A binder for this site has to cover an exposed hydrophobic patch while also satisfying the charged side chains and open backbone groups around it. The site belongs to a bacterial iron complex transport system ATP-binding protein, and the binder is a 93-residue minibinder. Nothing here is measured in a laboratory: all structures and outcomes are computed.

Target sequence: MTLKISSLEVGYGKRQVVKGANLTVEKGELIGLLGSNGSGKSTLIKTIAGINSQTKGTITWNGDTDLTRLARKDLARIVAYVPQSIGLSFGLDIREAVLLGRTPYFGTRPRDEDWAHVDAAMERMGLDELGDRAVTELSGGQGQRVLIARALAQDPQILLLDEPTSALDIRYQWQTLEVARDVTRKNNVAAVIAIHDLNQAARFTDRVVFLQDGVVIAEGRPAEVYSPELIKRVYGVDVELSTHKGFVQVHPLSEHGHAQLGLQPATSEPVRAPRLAEQREYATA

Starting binder: MVKKKNLEKHLKELDKALQKLAKKAAGGKKSKKVKMEVEEEDGIATVTIDLTGVKAPLFDVMHEIYAHVEFGLKKITYDKDTDKITLIFDVED

Structure prediction before any mutation:
Amino acid sequence: MTLKISSLEVGYGKRQVVKGANLTVEKGELIGLLGSNGSGKSTLIKTIAGINSQTKGTITWNGDTDLTRLARKDLARIVAYVPQSIGLSFGLDIREAVLLGRTPYFGTRPRDEDWAHVDAAMERMGLDELGDRAVTELSGGQGQRVLIARALAQDPQILLLDEPTSALDIRYQWQTLEVARDVTRKNNVAAVIAIHDLNQAARFTDRVVFLQDGVVIAEGRPAEVYSPELIKRVYGVDVELSTHKGFVQVHPLSEHGHAQLGLQPATSEPVRAPRLAEQREYATA
Amino acid sequence: MVKKKNLEKHLKELDKALQKLAKKAAGGKKSKKVKMEVEEEDGIATVTIDLTGVKAPLFDVMHEIYAHVEFGLKKITYDKDTDKITLIFDVED
């Protein structure tokens, strides 16, 4: 079963943002969507999610299902969208907030099955003991976990994550990426994650897709597609590459480059010869 | 960023759904109208939903909001003192 995006064009008024994008995502596959700000990542994801309408092209699921023609409830049973961030400030507790993910499945009252999905999603995200807490009491990291749990409760076939780690500290970033990878494989979903950190993409995704100026310019496994030339073209940053534990690593050659790639700045030694870390290939564990 | 035209379409559907919900909660006869106002400035759309006099439970209102505009929603707040919900969207033509 395949999510297929063919010659997709999306614009806002007279400005075209996605300019003929082609992309295929298989069930069980987590795709990292990469590119600089303004390359069309969020627009592409939001269009698959049904928030925006394409001007041209097709979005199909399972060979012949046109996602752009589905009623909203039918689309929501197939596609779950995790936004970049959302200010959670309303009068629901966490369990009720996660229940909103079951909206496509019940009209008036949730069923026992809906609560079972909620409880499973909350346990998966480490929220099971916090269910009676008000959403307004959450840290940013806990809030993001609620958003992901809500998407999981939806029981989707397609999972779209729009920069889900951008506001999180490093621990929650890793937890989020691990959950995305694990859900993709265990639930056999087709997943797309828009992400800025090239090293996180290399570690957690099966393939990456580089967007530039609204088109896909490269795709493949990170170790096969990453090159200093491609990264310079897309991000304007000089880098070198290494391998660590079977994963390609990107090392910006300047402190400015770390920020442009969404990476932590290189740590300098206080004296003699601060330098970007260089790593060697290791056996995969 | 949400395309303004798509947001406007979904907000019209949400408004219809909220009026139906308010009528149902009032027993199907006479109900206070849900008032929805949209303001846009500098690429930000602010939607205010005034629930004054509306008997629908908050969860049911939130259920309809999520059914219609979840994908574009940047922030949502509820002010219990004014009985107003505020939705924030980043928008573009």
């Amino acid at each position: 079963m395949t999510l297929k995006i063919s010659s997709l064009e999306v614009g806002y008024g007279k400005r075209q943002v996605v300019k003929g994008a082609n992309l295929t995502v298989e069930k069980g596959e987590l795709i990292g969507l990469l590119g600089s700000n303004g390359s069309g990542k969020s627009t592409l994801i939001k269009t698959i999610a049904g928030i925006n309408s394409q001007t041209k092209g097709t979005i199909t699921w399972n060979g012949d299902t046109d996602l752009t023609r589905l009623a909203r409830k039918d689309l929501a049973r197939i596609v779950a969208y995790v936004p970049q961030s959302i200010g959670l400030s309303f009068g629901l507790d966490i369990r009720e907030a996660v229940l909103l993910g079951r909206t496509p499945y019940f009209g008036t009252r949730p069923r026992d099955e809906d609560w079972a999905h909620v409880d499973a999603a909350m346990e998966r995200m480490g929220l099971d003991e916090l269910g009676d807490r008000a959403v307004t009491e959450l840290s940013g990291g806990q809030g993001q976990r609620v958003l992901i749990a809500r998407a999981l409760a939806q029981d989707p076939q397609i999972l779209l994550l729009d920069e889900p780690t951008s506001a999180l500290d490093i621990r929650y970033q890793w937890q989020t990426l691990e959950v995305a990878r694990d859900v993709t494989r265990k639930n056999n979903v087709a997943a797309v994650i828009a992400i800025h950190d090239l090293n996180q993409a290399a570690r957690f995704t099966d393939r990456v897709v580089f967007l530039q100026d609204g088109v896909v310019i490269a795709e493949g496994r990170p170790a096969e597609v990453y090159s200093p030339e491609l990264i310079k073209r897309v991000y304007g940053v000089d880098v070198e590459l290494s391998t660590h534990k079977g994963f390609v690593q990107v090392h910006p050659l300047s402190e400015h480059g770390h920020a442009q790639l969404g990476l932590q700045p290189a740590t300098s030694e206080p004296v003699r010869a601060p330098r970007l870390a260089e790593q060697r290939e290791y056996a995969t564990a | 960023m949400v395309k303004k035209k798509n947001l406007e379409k979904h907000l019209k559907e949400l408004d219809k759904a909220l009026q139906k919900l308010a009528k149902k909660a009032a027993g199907g006869k006479k109900s206070k109208k849900v008032k929805m106002e949209v303001e846009e400035e500098d690429g930000i759309a602010t939607v205010t939903i005034d629930l004054t006099g509306v008997k629908a439970p908050l969860f049911d209102v939130m259920h309809e909001i999520y059914a219609h505009v979840e994908f574009g929603l940047k922030k949502i707040t509820y002010d219990k003192d004014t009985d107003k919900i505020t939705l924030i969207f980043d928008v573009e033509d």

Each variant makes one replacement in the running best, initially the starting binder, and only improvements are carried forward.

We begin with p.Met62Leu, in the binder's second helix, where methionine rests against target Phe90, Leu92 and Leu100. Predicted binding goes down relative to the running best. Leucine keeps Phe90 and Leu92 but misses Leu100, and binder Leu58 and Phe59 each lose a contact. The branched side chain probably lacks the reach of methionine.

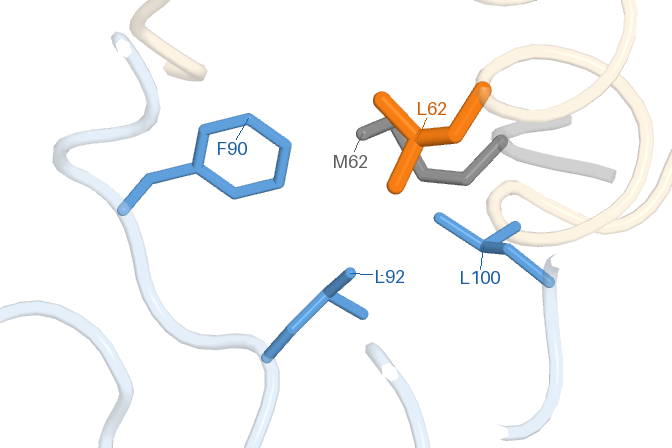
The p.Met62Leu replacement, with the old side chain gray, the new one orange, and target Phe90, Leu92 and Leu100 blue. Throughout, dashed lines are the polar contacts of just the one model drawn; the text counts only contacts that most of the models share.

One turn along, p.Tyr66Phe removes the hydroxyl from a tyrosine that touches target Leu100 and hydrogen-bonds to Arg150. This is predicted to benefit binding, and the variant becomes the running best. The ring leaves Arg150 and settles against target Leu88, Phe90 and Leu100. Burying nonpolar surface seems to be worth more here than a hydrogen bond that water could also supply.

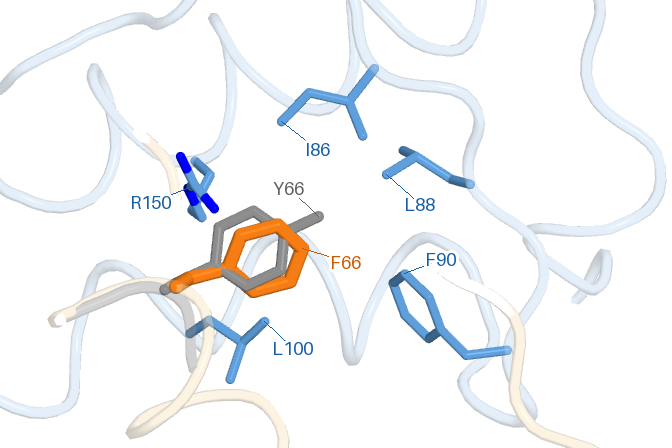
The p.Tyr66Phe replacement, old binder overlaid on the new pose, with target Leu88, Phe90, Leu100 and Arg150.

In the binder's third strand, p.Lys74Gln alters a residue whose backbone hydrogen-bonds to that of target Gly87. Under this replacement, modelled binding is worse. The backbone bond survives, and the binder's N-terminus gains bonds to target Asn52, but binder Phe66 parts from target Phe90. That loss or the missing charge may matter; the local contacts offer no explanation.

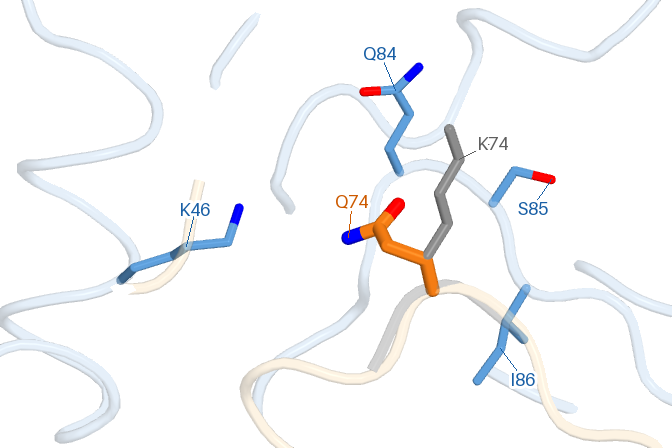
The p.Lys74Gln replacement in overlay, near target Lys46, Gln84, Ser85 and Ile86.

Back in the second helix, p.His63Leu replaces a histidine that touches and hydrogen-bonds to target Thr103. This variant is expected to bind far less tightly than the running best. Leucine contacts target Leu100, Thr103 and Phe106 but cannot make that bond. Binder Phe59 and Phe66 each lose an aromatic partner, and Lys74 loses its backbone bond. The histidine may therefore help position the whole helix.

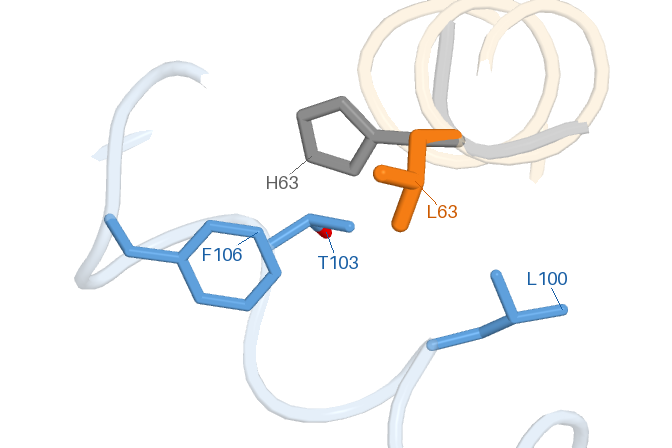
The p.His63Leu replacement in overlay, with target Leu100, Thr103 and Phe106.

In the loop after that helix, p.Phe71Arg exchanges a ring lying against target Lys46, Ile51 and Tyr81 for a charged chain. Computed binding falls below that of the running best. Arginine keeps Ile51 and hydrogen-bonds to the target backbone at Ala49 and Val79, while binder Leu73 loses target Ile86. The new bonds apparently do not repay the lost packing and the cost of drawing a charge out of water.

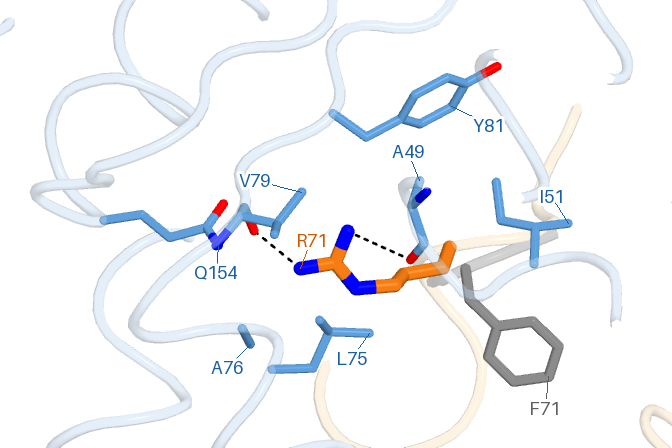
The p.Phe71Arg replacement in overlay, with target residues including Ala49, Ile51, Val79 and Tyr81.

Next door, p.Glu70Pro replaces a glutamate that touches target Pro83 and forms a salt bridge with Arg150. The change is predicted to be detrimental to binding. Proline touches target Ile51 instead, and binder Phe66 loses target Phe90. The missing charge pair is the likely cause, although proline's restricted backbone could also distort the loop.

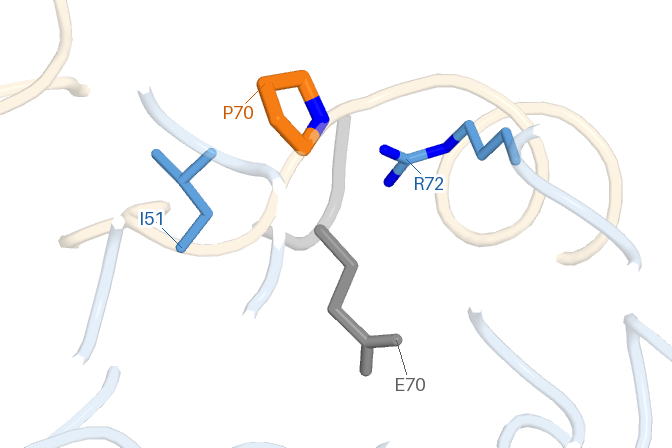
The p.Glu70Pro replacement in overlay, with target Ile51 and Arg72.

The replacement p.Ile76Val shortens a third-strand residue that pairs with the backbone of target Gly87 and Ser89 and leans on Leu88 and Phe90. Modelled binding is better, and this becomes the running best. Valine retains all those contacts, and binder Asn6 gains a hydrogen bond to target Asn52. Both side chains are beta-branched and suit a strand. The smaller may fit more easily, though the contacts do not establish why.

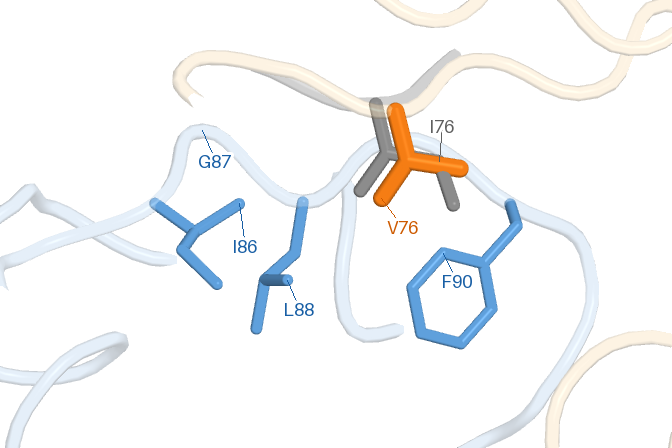
The p.Ile76Val replacement, with target Ile86, Gly87, Leu88 and Phe90.

With p.Phe71Gly, the binder loop loses a side chain that, in the current running best, rests on target Ile51 alone. The variant is expected to bind less tightly. Glycine only grazes target Lys46, Ile51 and Tyr81, and new polar contacts elsewhere, to target Arg15 and Arg72, do not compensate. It probably leaves nonpolar surface uncovered and loosens the loop.

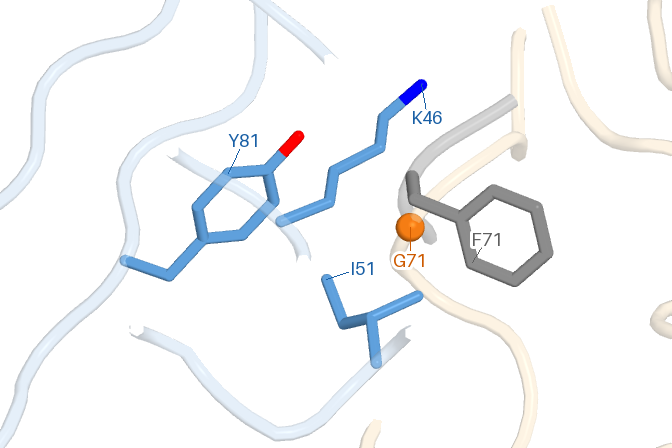
The p.Phe71Gly replacement, with target Lys46, Ile51 and Tyr81.

In the third strand, p.Lys75Glu reverses the charge of a residue lying against target Gly87. Predicted binding drops relative to the running best. Glutamate still touches Gly87, but binder Phe59 loses its contact with target Thr103, and His63 its hydrogen bond there. The reversal may shift how the binder sits, although no broken salt bridge accounts for it.

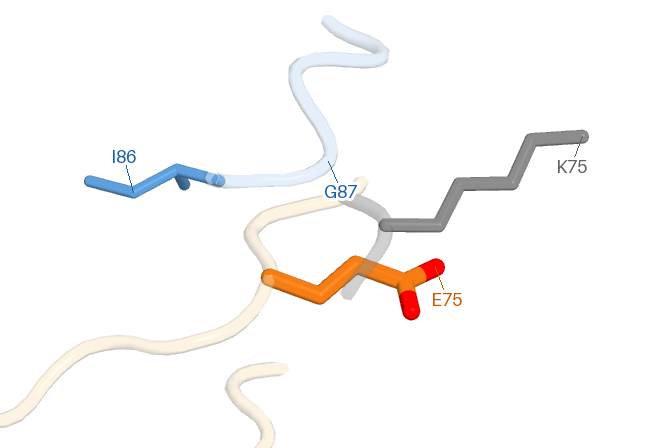
The p.Lys75Glu replacement, with target Ile86 and Gly87.

Now p.Phe71Arg is made in the binder carrying Val76, removing the ring from target Ile51. It is predicted to be strongly detrimental. This time arginine finds no lasting partner, and the binder adopts a different pose. The backbone bonds seen earlier thus look undependable, and both arginine and glycine suggest that this position needs nonpolar bulk.

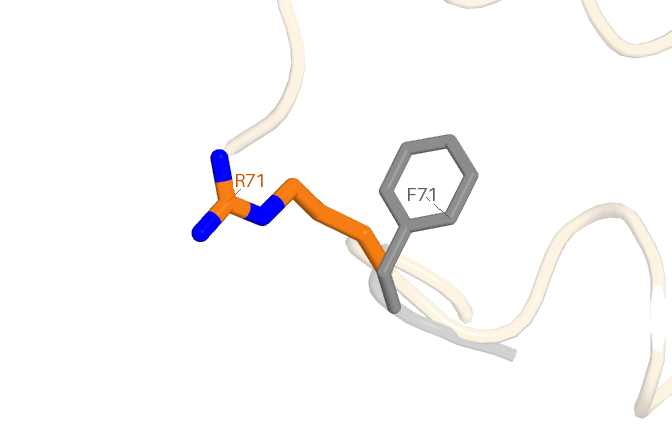
The p.Phe71Arg replacement in overlay, with no target residue close enough to draw.

In the binder's first helix, p.Asn6Leu replaces the asparagine that hydrogen-bonds to target Asn52. Under this replacement, computed binding is better, giving a new running best. Leucine nestles against target Tyr12, Ile51 and Asn52, while binder His68 loses a hydrogen bond to target Arg72. Covering the tyrosine ring and the isoleucine plausibly outweighs both lost bonds.

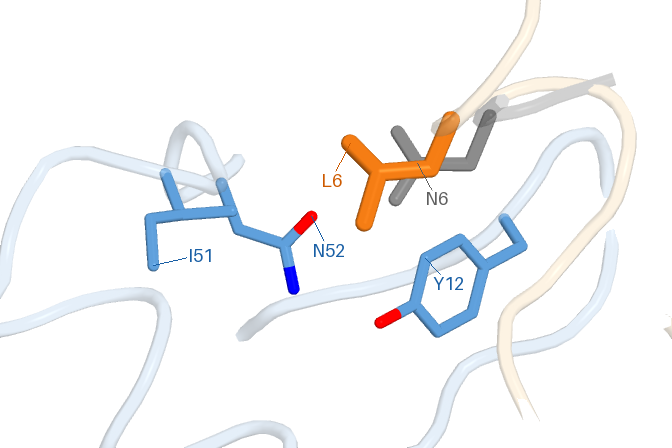
The p.Asn6Leu replacement, with target Tyr12, Ile51 and Asn52.

The replacement p.Phe66Tyr returns the hydroxyl to the second-helix ring that sits among target Leu88, Phe90 and Leu100. This variant is expected to bind far less tightly than the running best. Tyrosine again bonds to target Arg150 and abandons Leu88 and Phe90, and binder Val76 also loses Leu88. Having seen the exchange in both directions, we can infer that the hydroxyl draws the ring away from its better seat.

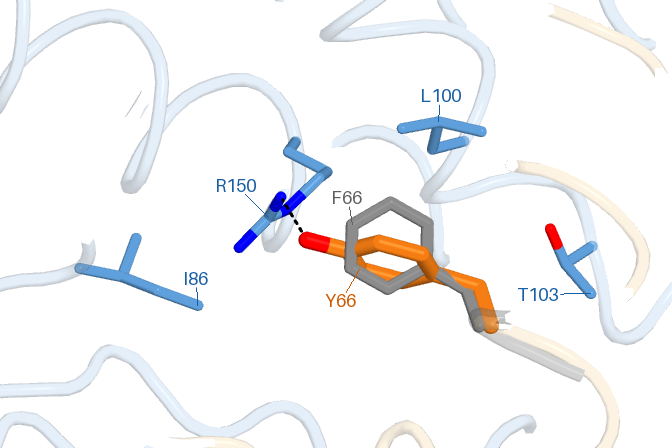
The p.Phe66Tyr replacement in overlay, with target Ile86, Leu100, Thr103 and Arg150.

In the same helix, p.Phe59Ser replaces a ring surrounded by target Leu92, Leu99, Leu100, Thr103 and Phe106. Predicted binding goes sharply down from the running best. Serine scarcely reaches Leu92 and Leu100, and binder Leu58 loses Leu92. So small and polar a side chain presumably leaves this hydrophobic pocket unfilled.

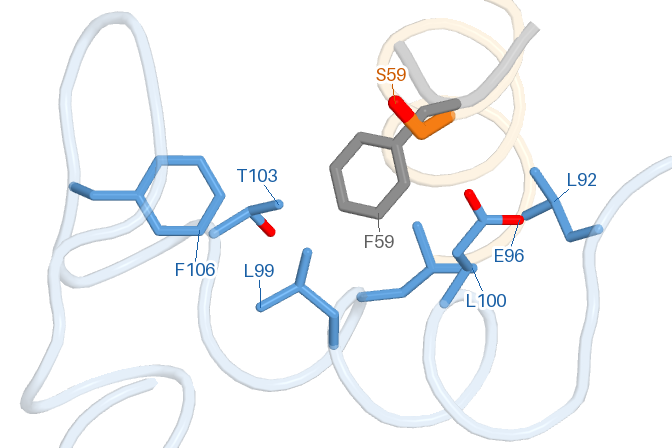
The p.Phe59Ser replacement, with target residues including Leu92, Leu99, Leu100, Thr103 and Phe106.

Also in the second helix, p.Glu64Leu changes a glutamate with no persistent target contact. It is predicted to be about neutral for binding, and the running best stands. Leucine finds no partner either, which suggests that added hydrophobicity does little where it does not meet the target.

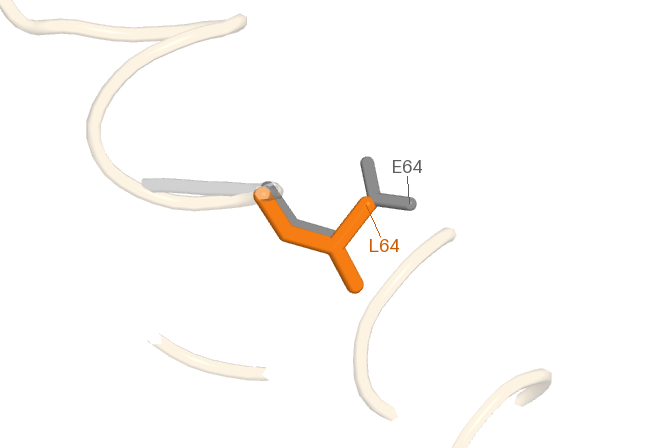
The p.Glu64Leu replacement, with no target residue close enough to draw.

The best design overall carries p.Asn6Leu, p.Tyr66Phe and p.Ile76Val. It is predicted to bind far better than the starting binder, and its interface is modelled with confidence.

Final binder: MVKKKLLEKHLKELDKALQKLAKKAAGGKKSKKVKMEVEEEDGIATVTIDLTGVKAPLFDVMHEIFAHVEFGLKKVTYDKDTDKITLIFDVED

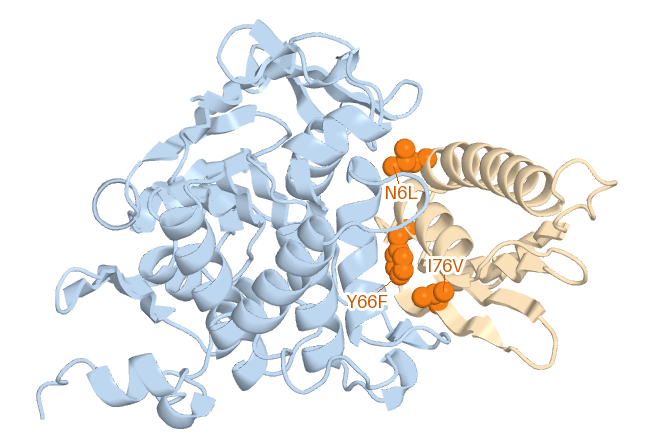
The whole final complex, with the target pale blue, the binder pale orange, and side chains that differ from the start as orange spheres.

The predictions favor a binder that covers the target's hydrophobic patch, from Leu88 to Phe106, with well-fitted nonpolar side chains: phenylalanine at binder positions 59 and 66, a long, flexible methionine at 62, and a compact valine at 76, on a strand paired with target Gly87 and Ser89. A second patch around target Ile51 favors leucine at binder position 6 and phenylalanine at 71.

They also favor keeping two polar links, binder His63 to target Thr103 and binder Glu70 to target Arg150, and, for less clear reasons, the binder's lysines at 74 and 75. The choices to avoid are a small polar residue at 59, leucine at 62 or 63, a ring hydroxyl at 66, proline at 70, and arginine or glycine at 71.